Reading a nanobody interface on a TIGR02647 family protein

The surface this nanobody covers is made of two helical stretches and the loop region between them, on a bacterial TIGR02647 family protein. It mixes hydrophobic side chains, charged groups and accessible backbone. All structures and binding outcomes here are computed, and none has been checked by experiment.

Target: MVFTQALVAELEILALFNLGNAQEEGIKVHNDAAPEIVAAARRLHDKGLLSRPDGGYLTSLGLDAAEQAQNLLTILAGPR

Starting nanobody: EVQLVESGGGLVQAGGSLRLSCVASGIDVRRSFIAWYRQPPGNERDWVATILFESTYYADSVKGRFTVSRDNAKNTLYLQMNSLEPEDTATYYCWDYMKEIWGQGTLVTVSS

This is the structural model for those sequences.
């Protein structure tokens, strides 16, 4: 299955960042938060997309990934 | 000036319902990452529910009884609590993962 719940959680986290200031505003996912989100943040870090296992800022690769995700969402969600 | 303000707490009989509000200022709830937490008297804060875009997540202890939702026009998150139990007694807080801020909390007391 292409759009697993796990992958969607990762994409949603990437979609949160303001791409103009991704180095100034990060995230902190407490270890007592939703297990699915804790795991998604950890997987994003393991993939080199977040600066810390519990979130942090987008890396250079993370910024590229977030740009692609947000561009796609803009195309798909926008009015015609 | 980022702020979260919880309201809607009070005293409710077991089995009853209550809806909490979390009004955001300086944050757009449509693109926010906000969760509900609660702190029972004399205990640590526990995660309750999270909303991320259209995805919702719940602690096992509240699944099927609590529903988190968002009203974009009022820039407000809601926590609908049904079938309340005395164990749900706590101060309920909003937490914004992006801004790393807590609200002041709203007290819910469930009597038996």
């Amino acid at each position: 299955m292409v759009f697993t719940q796990a992958l969607v959680a990762e994409l949603e986290i990437l979609a949160l960042f303001n791409l103009g200031n991704a180095q100034e505003e990060g995230i902190k996912v407490h270890n007592d938060a939703a297990p699915e989100i804790v795991a998604a943040a950890r997987r994003l870090h393991d993939k080199g997309l977040l600066s810390r296992p519990d979130g942090g800022y987008l890396t250079s690769l993370g910024l590229d990934a977030a740009e692609q995700a947000q561009n796609l969402l803009t195309i798909l969600a926008g009015p015609r | 000036e980022v702020q979260l303000v919880e309201s809607g707490g009070g005293l409710v009989q077991a089995g009853g319902s209550l809806r909490l509000s979390c009004v955001a200022s300086g944050i757009d709830v449509r693109r926010s990452f906000i969760a509900w937490y609660r702190q029972p008297p004399g205990n640590e804060r526990d995660w309750v529910a999270t909303i991320l875009f259209e995805s919702t997540y719940y602690a096992d202890s509240v699944k099927g009884r609590f529903t988190v939702s968002r009203d974009n026009a009022k820039n407000t998150l809601y926590l609908q609590m049904n079938s309340l139990e005395p164990e749900d007694t706590a101060t309920y807080y909003c937490w914004d993962y992006m801004k790393e801020i807590w609200g002041q909390g709203t007290l819910v007391t469930v009597s038996s």

Residues are numbered sequentially along each chain, without an antibody numbering scheme. Every substitution is made in the binder and compared with the parent sequence, meaning the best design so far.

Trial 1. Is the p.Phe53Trp variant predicted to retain less affinity than the parent sequence?

Result: Yes, far less. In CDR2, the binder's Phe53 rests against Glu12, Ala15 and Leu16 on a target helix. Tryptophan yields no reliable model of the complex, perhaps because its larger ring does not fit there.

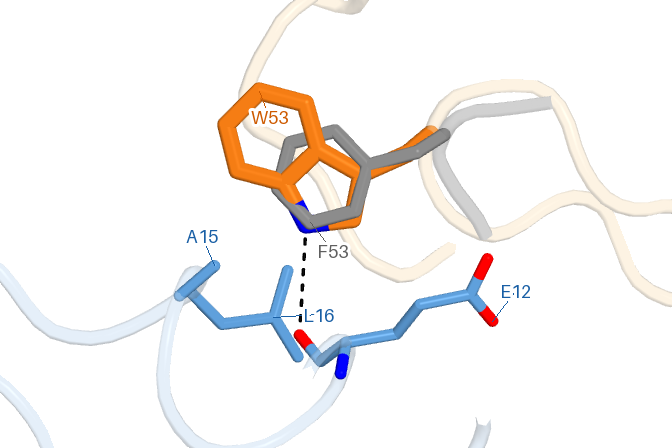
p.Phe53Trp beside target Glu12, Ala15 and Leu16, with the old side chain gray, the new one orange and target residues blue. Each close-up shows one of several predicted models, with close polar atoms joined by dashes; the discussion ignores those that don't recur across predictions.

Trial 2. Does p.Phe53Asn hurt predicted binding?

Result: Yes, badly. The binder can no longer be placed with confidence. A small polar amide probably cannot replace the ring's cover over target Ala15 and Leu16.

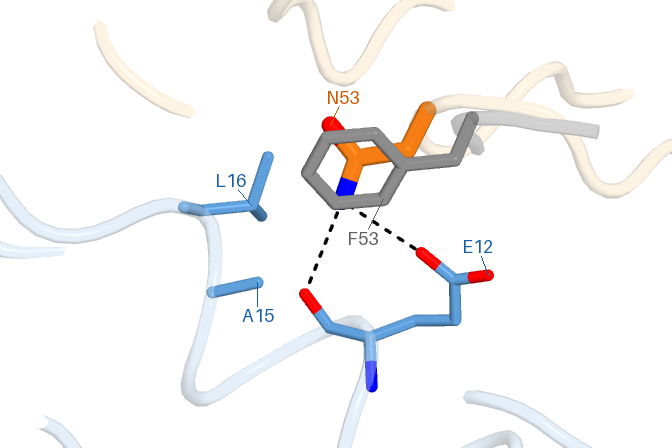
p.Phe53Asn with target Glu12, Ala15 and Leu16.

Trial 3. What is the predicted verdict on p.Phe53Asp: tighter, looser or the same?

Result: Much looser. Again no dependable binding geometry emerges. Aspartate removes the hydrophobic ring and may also repel the target's Glu12.

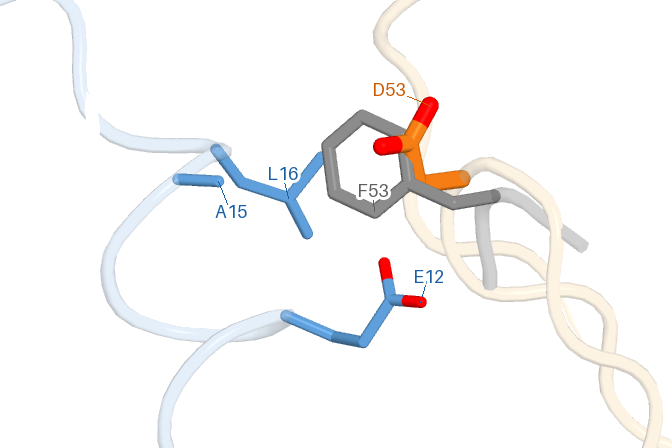
p.Phe53Asp near target Glu12, Ala15 and Leu16.

Trial 4. Before p.Tyr57Ser goes on an order sheet, is it expected to harm binding?

Result: Yes, binding suffers greatly. Binder Tyr57, also in CDR2, lies against target Ala34, Glu36 and Ile37, where the loop enters a helix. Serine keeps a hydroxyl but is probably too short to span that patch, and the pose becomes uncertain.

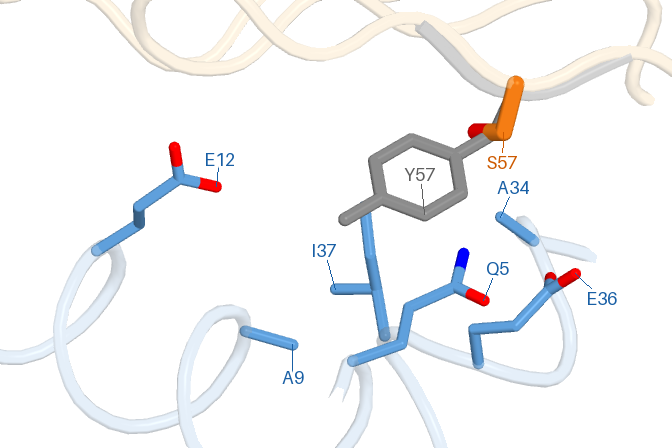
p.Tyr57Ser laid onto the parent's pose, with target residues including Ala34, Glu36 and Ile37.

Trial 5. Relative to the parent sequence, is p.Phe53Lys modelled as a tighter or a looser binder?

Result: Far looser. Lysine could in principle pair with target Glu12, but no credible complex results. An opposite charge apparently cannot make up for the lost ring.

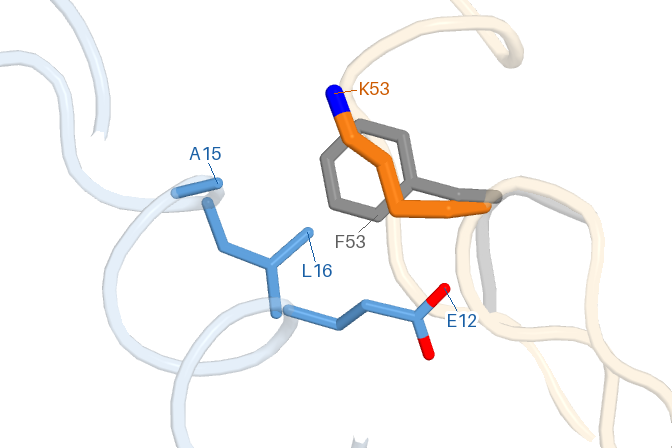
p.Phe53Lys alongside target Glu12, Ala15 and Leu16.

Trial 6. Would leaving p.Phe33Trp off a test panel mean missing a better predicted binder?

Result: No, it binds about the same. In CDR1, binder Phe33 touches target Leu16 and Ile37; tryptophan keeps both and reaches Val29. Packing shifts elsewhere, and binder Tyr97 loses its backbone hydrogen bond to target Lys28. Gains and losses seem to cancel, and Phe33 stays.

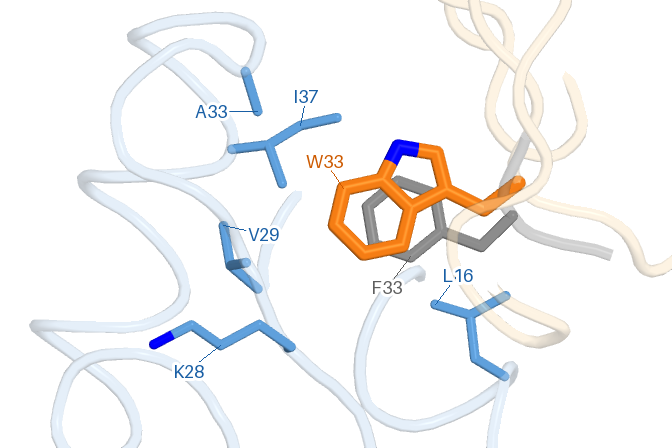
p.Phe33Trp among target Leu16, Lys28, Val29, Ala33 and Ile37.

Trial 7. Is p.Phe53Arg expected to retain less affinity than the parent sequence?

Result: Yes, much less. Arginine has a flat, positive end group, yet it too leaves the binding geometry unresolved. The patch around target Ala15 and Leu16 seems to need a nonpolar group of phenylalanine's shape.

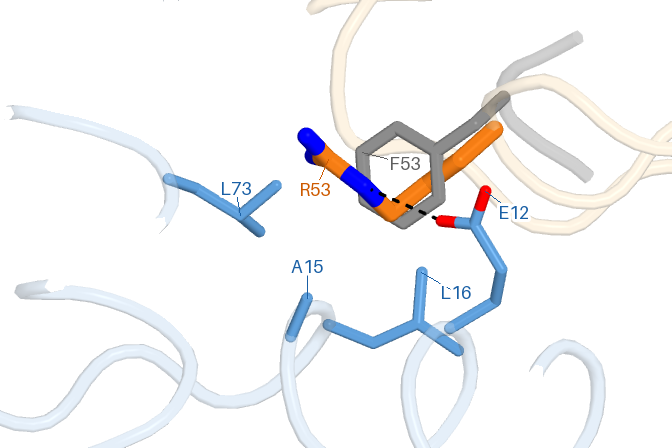
p.Phe53Arg with target Glu12, Ala15, Leu16 and Leu73.

Trial 8. Does p.Leu52Phe hurt modelled binding?

Result: Yes, severely. Binder Leu52 in CDR2 nestles against target Glu12 and Leu16. Phenylalanine is also hydrophobic but gives no trustworthy pose, suggesting that this space suits a branched chain better than a wide, rigid ring.

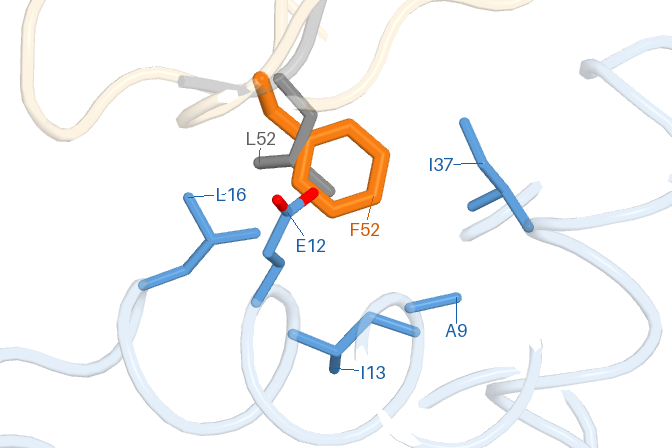
p.Leu52Phe among target Ala9, Glu12, Ile13, Leu16 and Ile37.

Trial 9. Is the prediction for p.Tyr57Gln tighter, looser or unchanged binding?

Result: Much looser. Glutamine reaches further than serine, but the complex is still not reliably modelled. It probably lacks the broad face that tyrosine lays over target Ala34, Glu36 and Ile37.

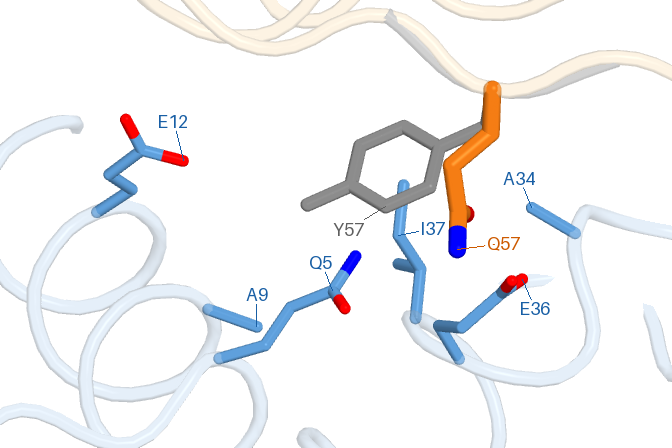
p.Tyr57Gln laid onto the parent's pose, near target Ala34, Glu36 and Ile37.

Trial 10. Before ordering p.Glu100Lys, should we expect it to hurt binding?

Result: No, it is predicted to help. In CDR3, binder Glu100 leans against target Lys28, whereas lysine hydrogen-bonds to the backbone of target Gly26. A backbone carbonyl is a natural partner for lysine's amino group, which may explain the gain. Binder Phe33 also picks up target Ile27, while binder Thr50 leaves target Ile37. This variant becomes the parent sequence.

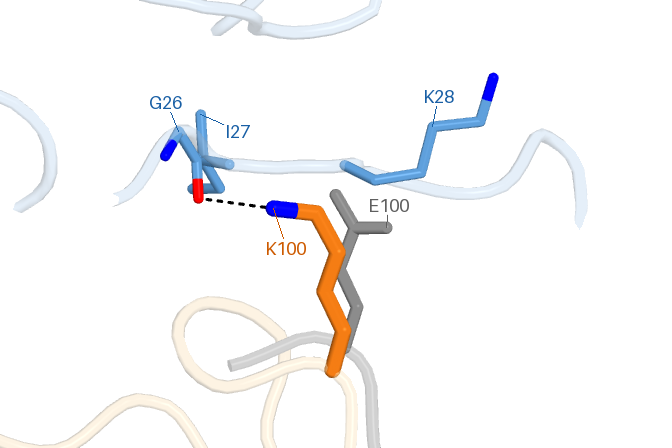
p.Glu100Lys beside target Gly26, Ile27 and Lys28.

Trial 11. Compared with the parent sequence, is p.Tyr97His a tighter or a looser binder in the model?

Result: Tighter. Binder Tyr97 in CDR3 packs against target Val29 and Ala33. Histidine gives up that packing, but both its side chain and its backbone hydrogen-bond to the backbone of target Lys28. Elsewhere, binder Arg31 gains a bond to the target's Leu16 backbone, while binder Phe33 and Met98 lose target Ile27 and Phe17, respectively. Polar pairing with the loop appears to outweigh the lost packing, and His97 is carried forward.

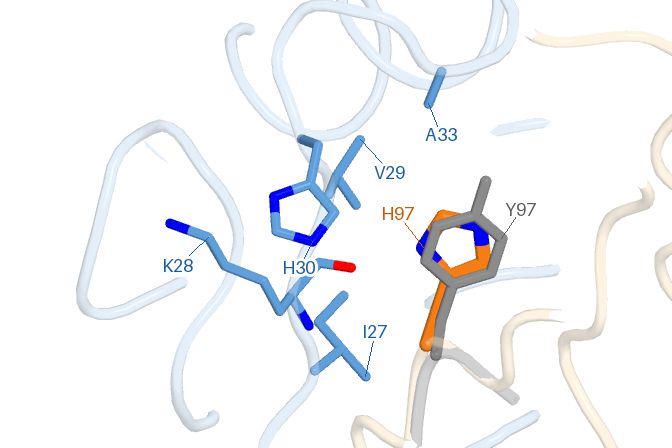
p.Tyr97His along the target loop from Ile27 to His30, with Ala33.

Trial 12. Would dropping p.Phe33Met mean missing a better predicted binder?

Result: Yes, it binds better. Methionine keeps the ring's contacts with target Leu16 and Ile37 and adds Ile27. Binder Met98 gains target Phe17 and Gly26, although binder Arg31 loses its bond to target Leu16. A flexible hydrophobic chain plausibly settles among these branched residues more easily than a ring. Met33 joins the parent sequence.

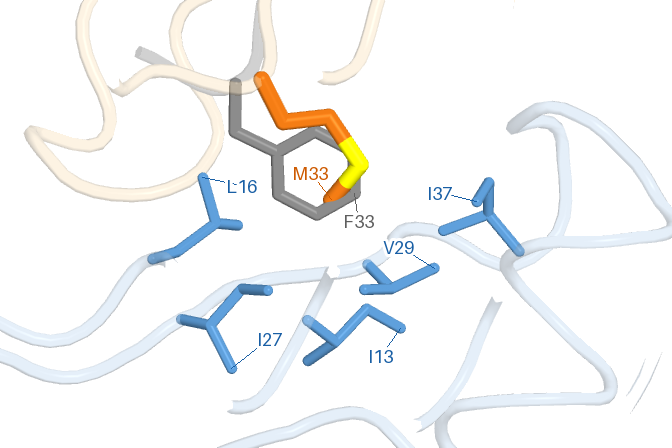
p.Phe33Met among target Ile13, Leu16, Ile27, Val29 and Ile37.

Trial 13. Is the p.Ser32Tyr variant predicted to retain less affinity than the parent sequence?

Result: Yes, far less. Binder Ser32 in CDR1 only grazes target Leu16, while tyrosine forms a hydrogen bond with target Glu25. The contacts do not explain the decline, a reminder that a new bond need not improve a design.

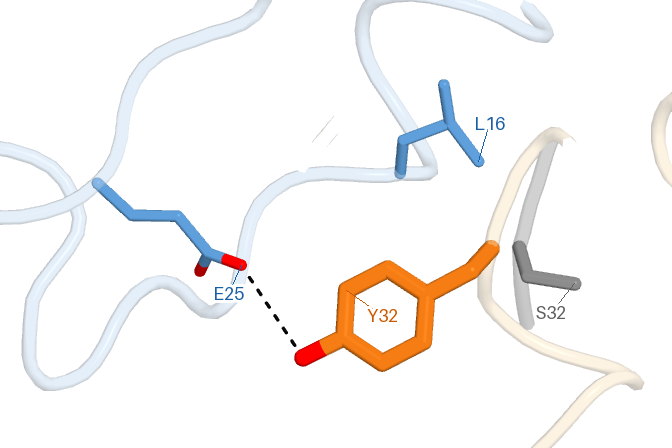
p.Ser32Tyr with target Leu16 and Glu25.

Trial 14. Does p.Ser55His hurt computed binding?

Result: No, it is essentially unchanged. At this CDR2 position, serine and histidine both hydrogen-bond to target Glu12, so either donor seems adequate. Packing around CDR3 shifts a little, and Ser55 stays.

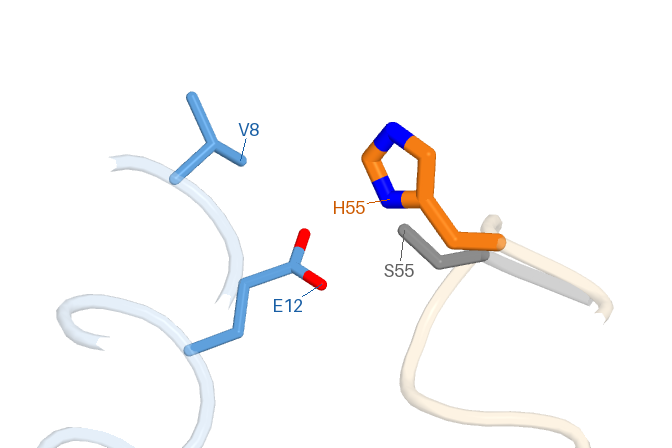
p.Ser55His near target Val8 and Glu12.

Trial 15. What verdict does the model give p.Met33Trp: tighter, looser or the same?

Result: Much looser. Tryptophan keeps target Leu16 and Ile37 but trades Ile27 for Val29. Binder Trp95 loses target Lys28 and His30, and binder His97 loses its backbone-to-backbone bond with Lys28. The bulky ring may push CDR3 off the loop. Tryptophan was neutral in trial 6, but it now competes with methionine, in a parent whose CDR3 has changed.

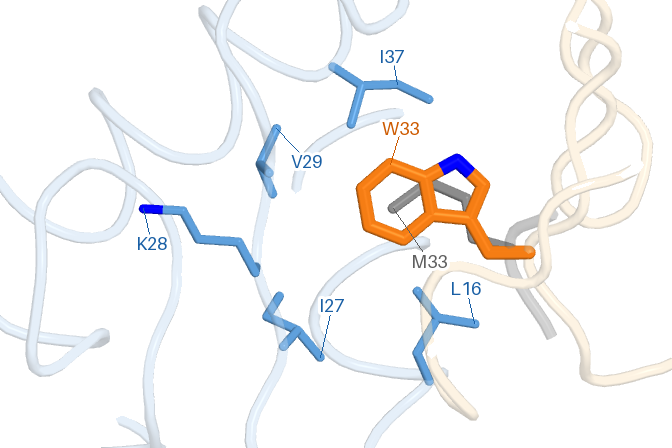
p.Met33Trp among target Leu16, Ile27, Lys28, Val29 and Ile37.

Trial 16. Before p.Tyr57Asn is ordered, is it predicted to damage binding?

Result: Yes, heavily. Like serine and glutamine, asparagine leaves the binder without a convincing pose. The shared loss of the ring over target Ala34, Glu36 and Ile37 is the likely cause.

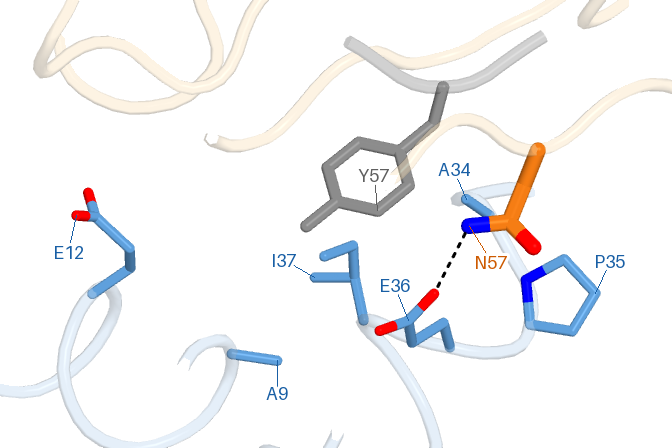
p.Tyr57Asn with target residues including Ala34, Pro35, Glu36 and Ile37.

Trial 17. Relative to the parent sequence, is p.Arg31Gln predicted to bind more tightly or more loosely?

Result: Neither; it roughly matches. Binder Arg31 in CDR1 hydrogen-bonds to target Gln70 and to the backbones of Ala15 and Phe17. Glutamine keeps only the Ala15 bond, and binder Met33 loses target Ile27. Arginine's extra bonds seem to add little, though Arg31 is retained.

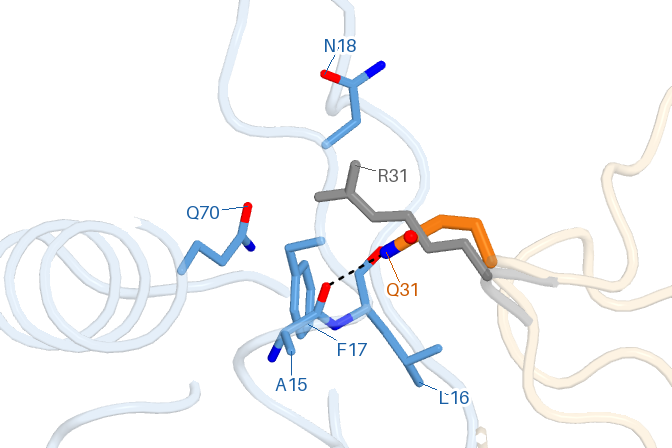
p.Arg31Gln with target Ala15, Leu16, Phe17, Asn18 and Gln70.

The best design overall is p.Phe33Met/p.Tyr97His/p.Glu100Lys. It has a confidently modelled interface and is predicted to bind far better than the starting nanobody.

Final sequence: EVQLVESGGGLVQAGGSLRLSCVASGIDVRRSMIAWYRQPPGNERDWVATILFESTYYADSVKGRFTVSRDNAKNTLYLQMNSLEPEDTATYYCWDHMKKIWGQGTLVTVSS

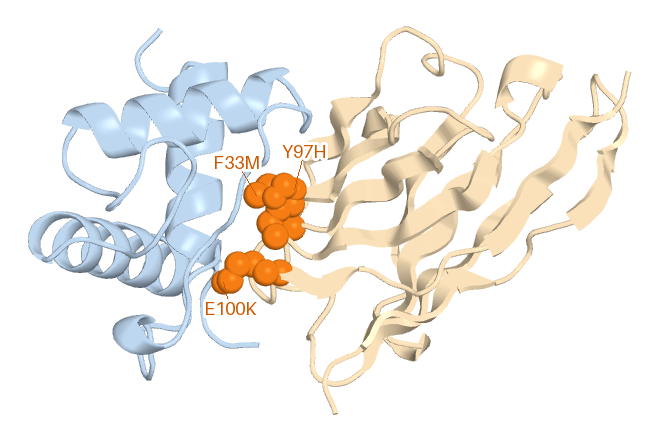
The final complex, with the target pale blue, the binder pale orange and the side chains that differ from the start as orange spheres.

On this target, the predictions favor closely fitted hydrophobic cover around Leu16 and Ile37: leucine at binder position 52, phenylalanine at 53, tyrosine at 57 and flexible methionine at 33. Along the target loop, they favor side chains that hydrogen-bond to backbone, with binder His97 meeting Lys28 and binder Lys100 meeting Gly26. Binder Trp47, Trp95 and Met98 add packing, and Lys99 forms a salt bridge with target Glu25, but these positions are untested. Binder positions 31 and 55 each accept another hydrogen-bond donor.

The predictions argue against polar or charged replacements at binder position 53, smaller polar residues at 57, and extra bulk at 32, 52 or 53. Tryptophan at 33 is at best neutral, and in the improved design it is strongly disfavored.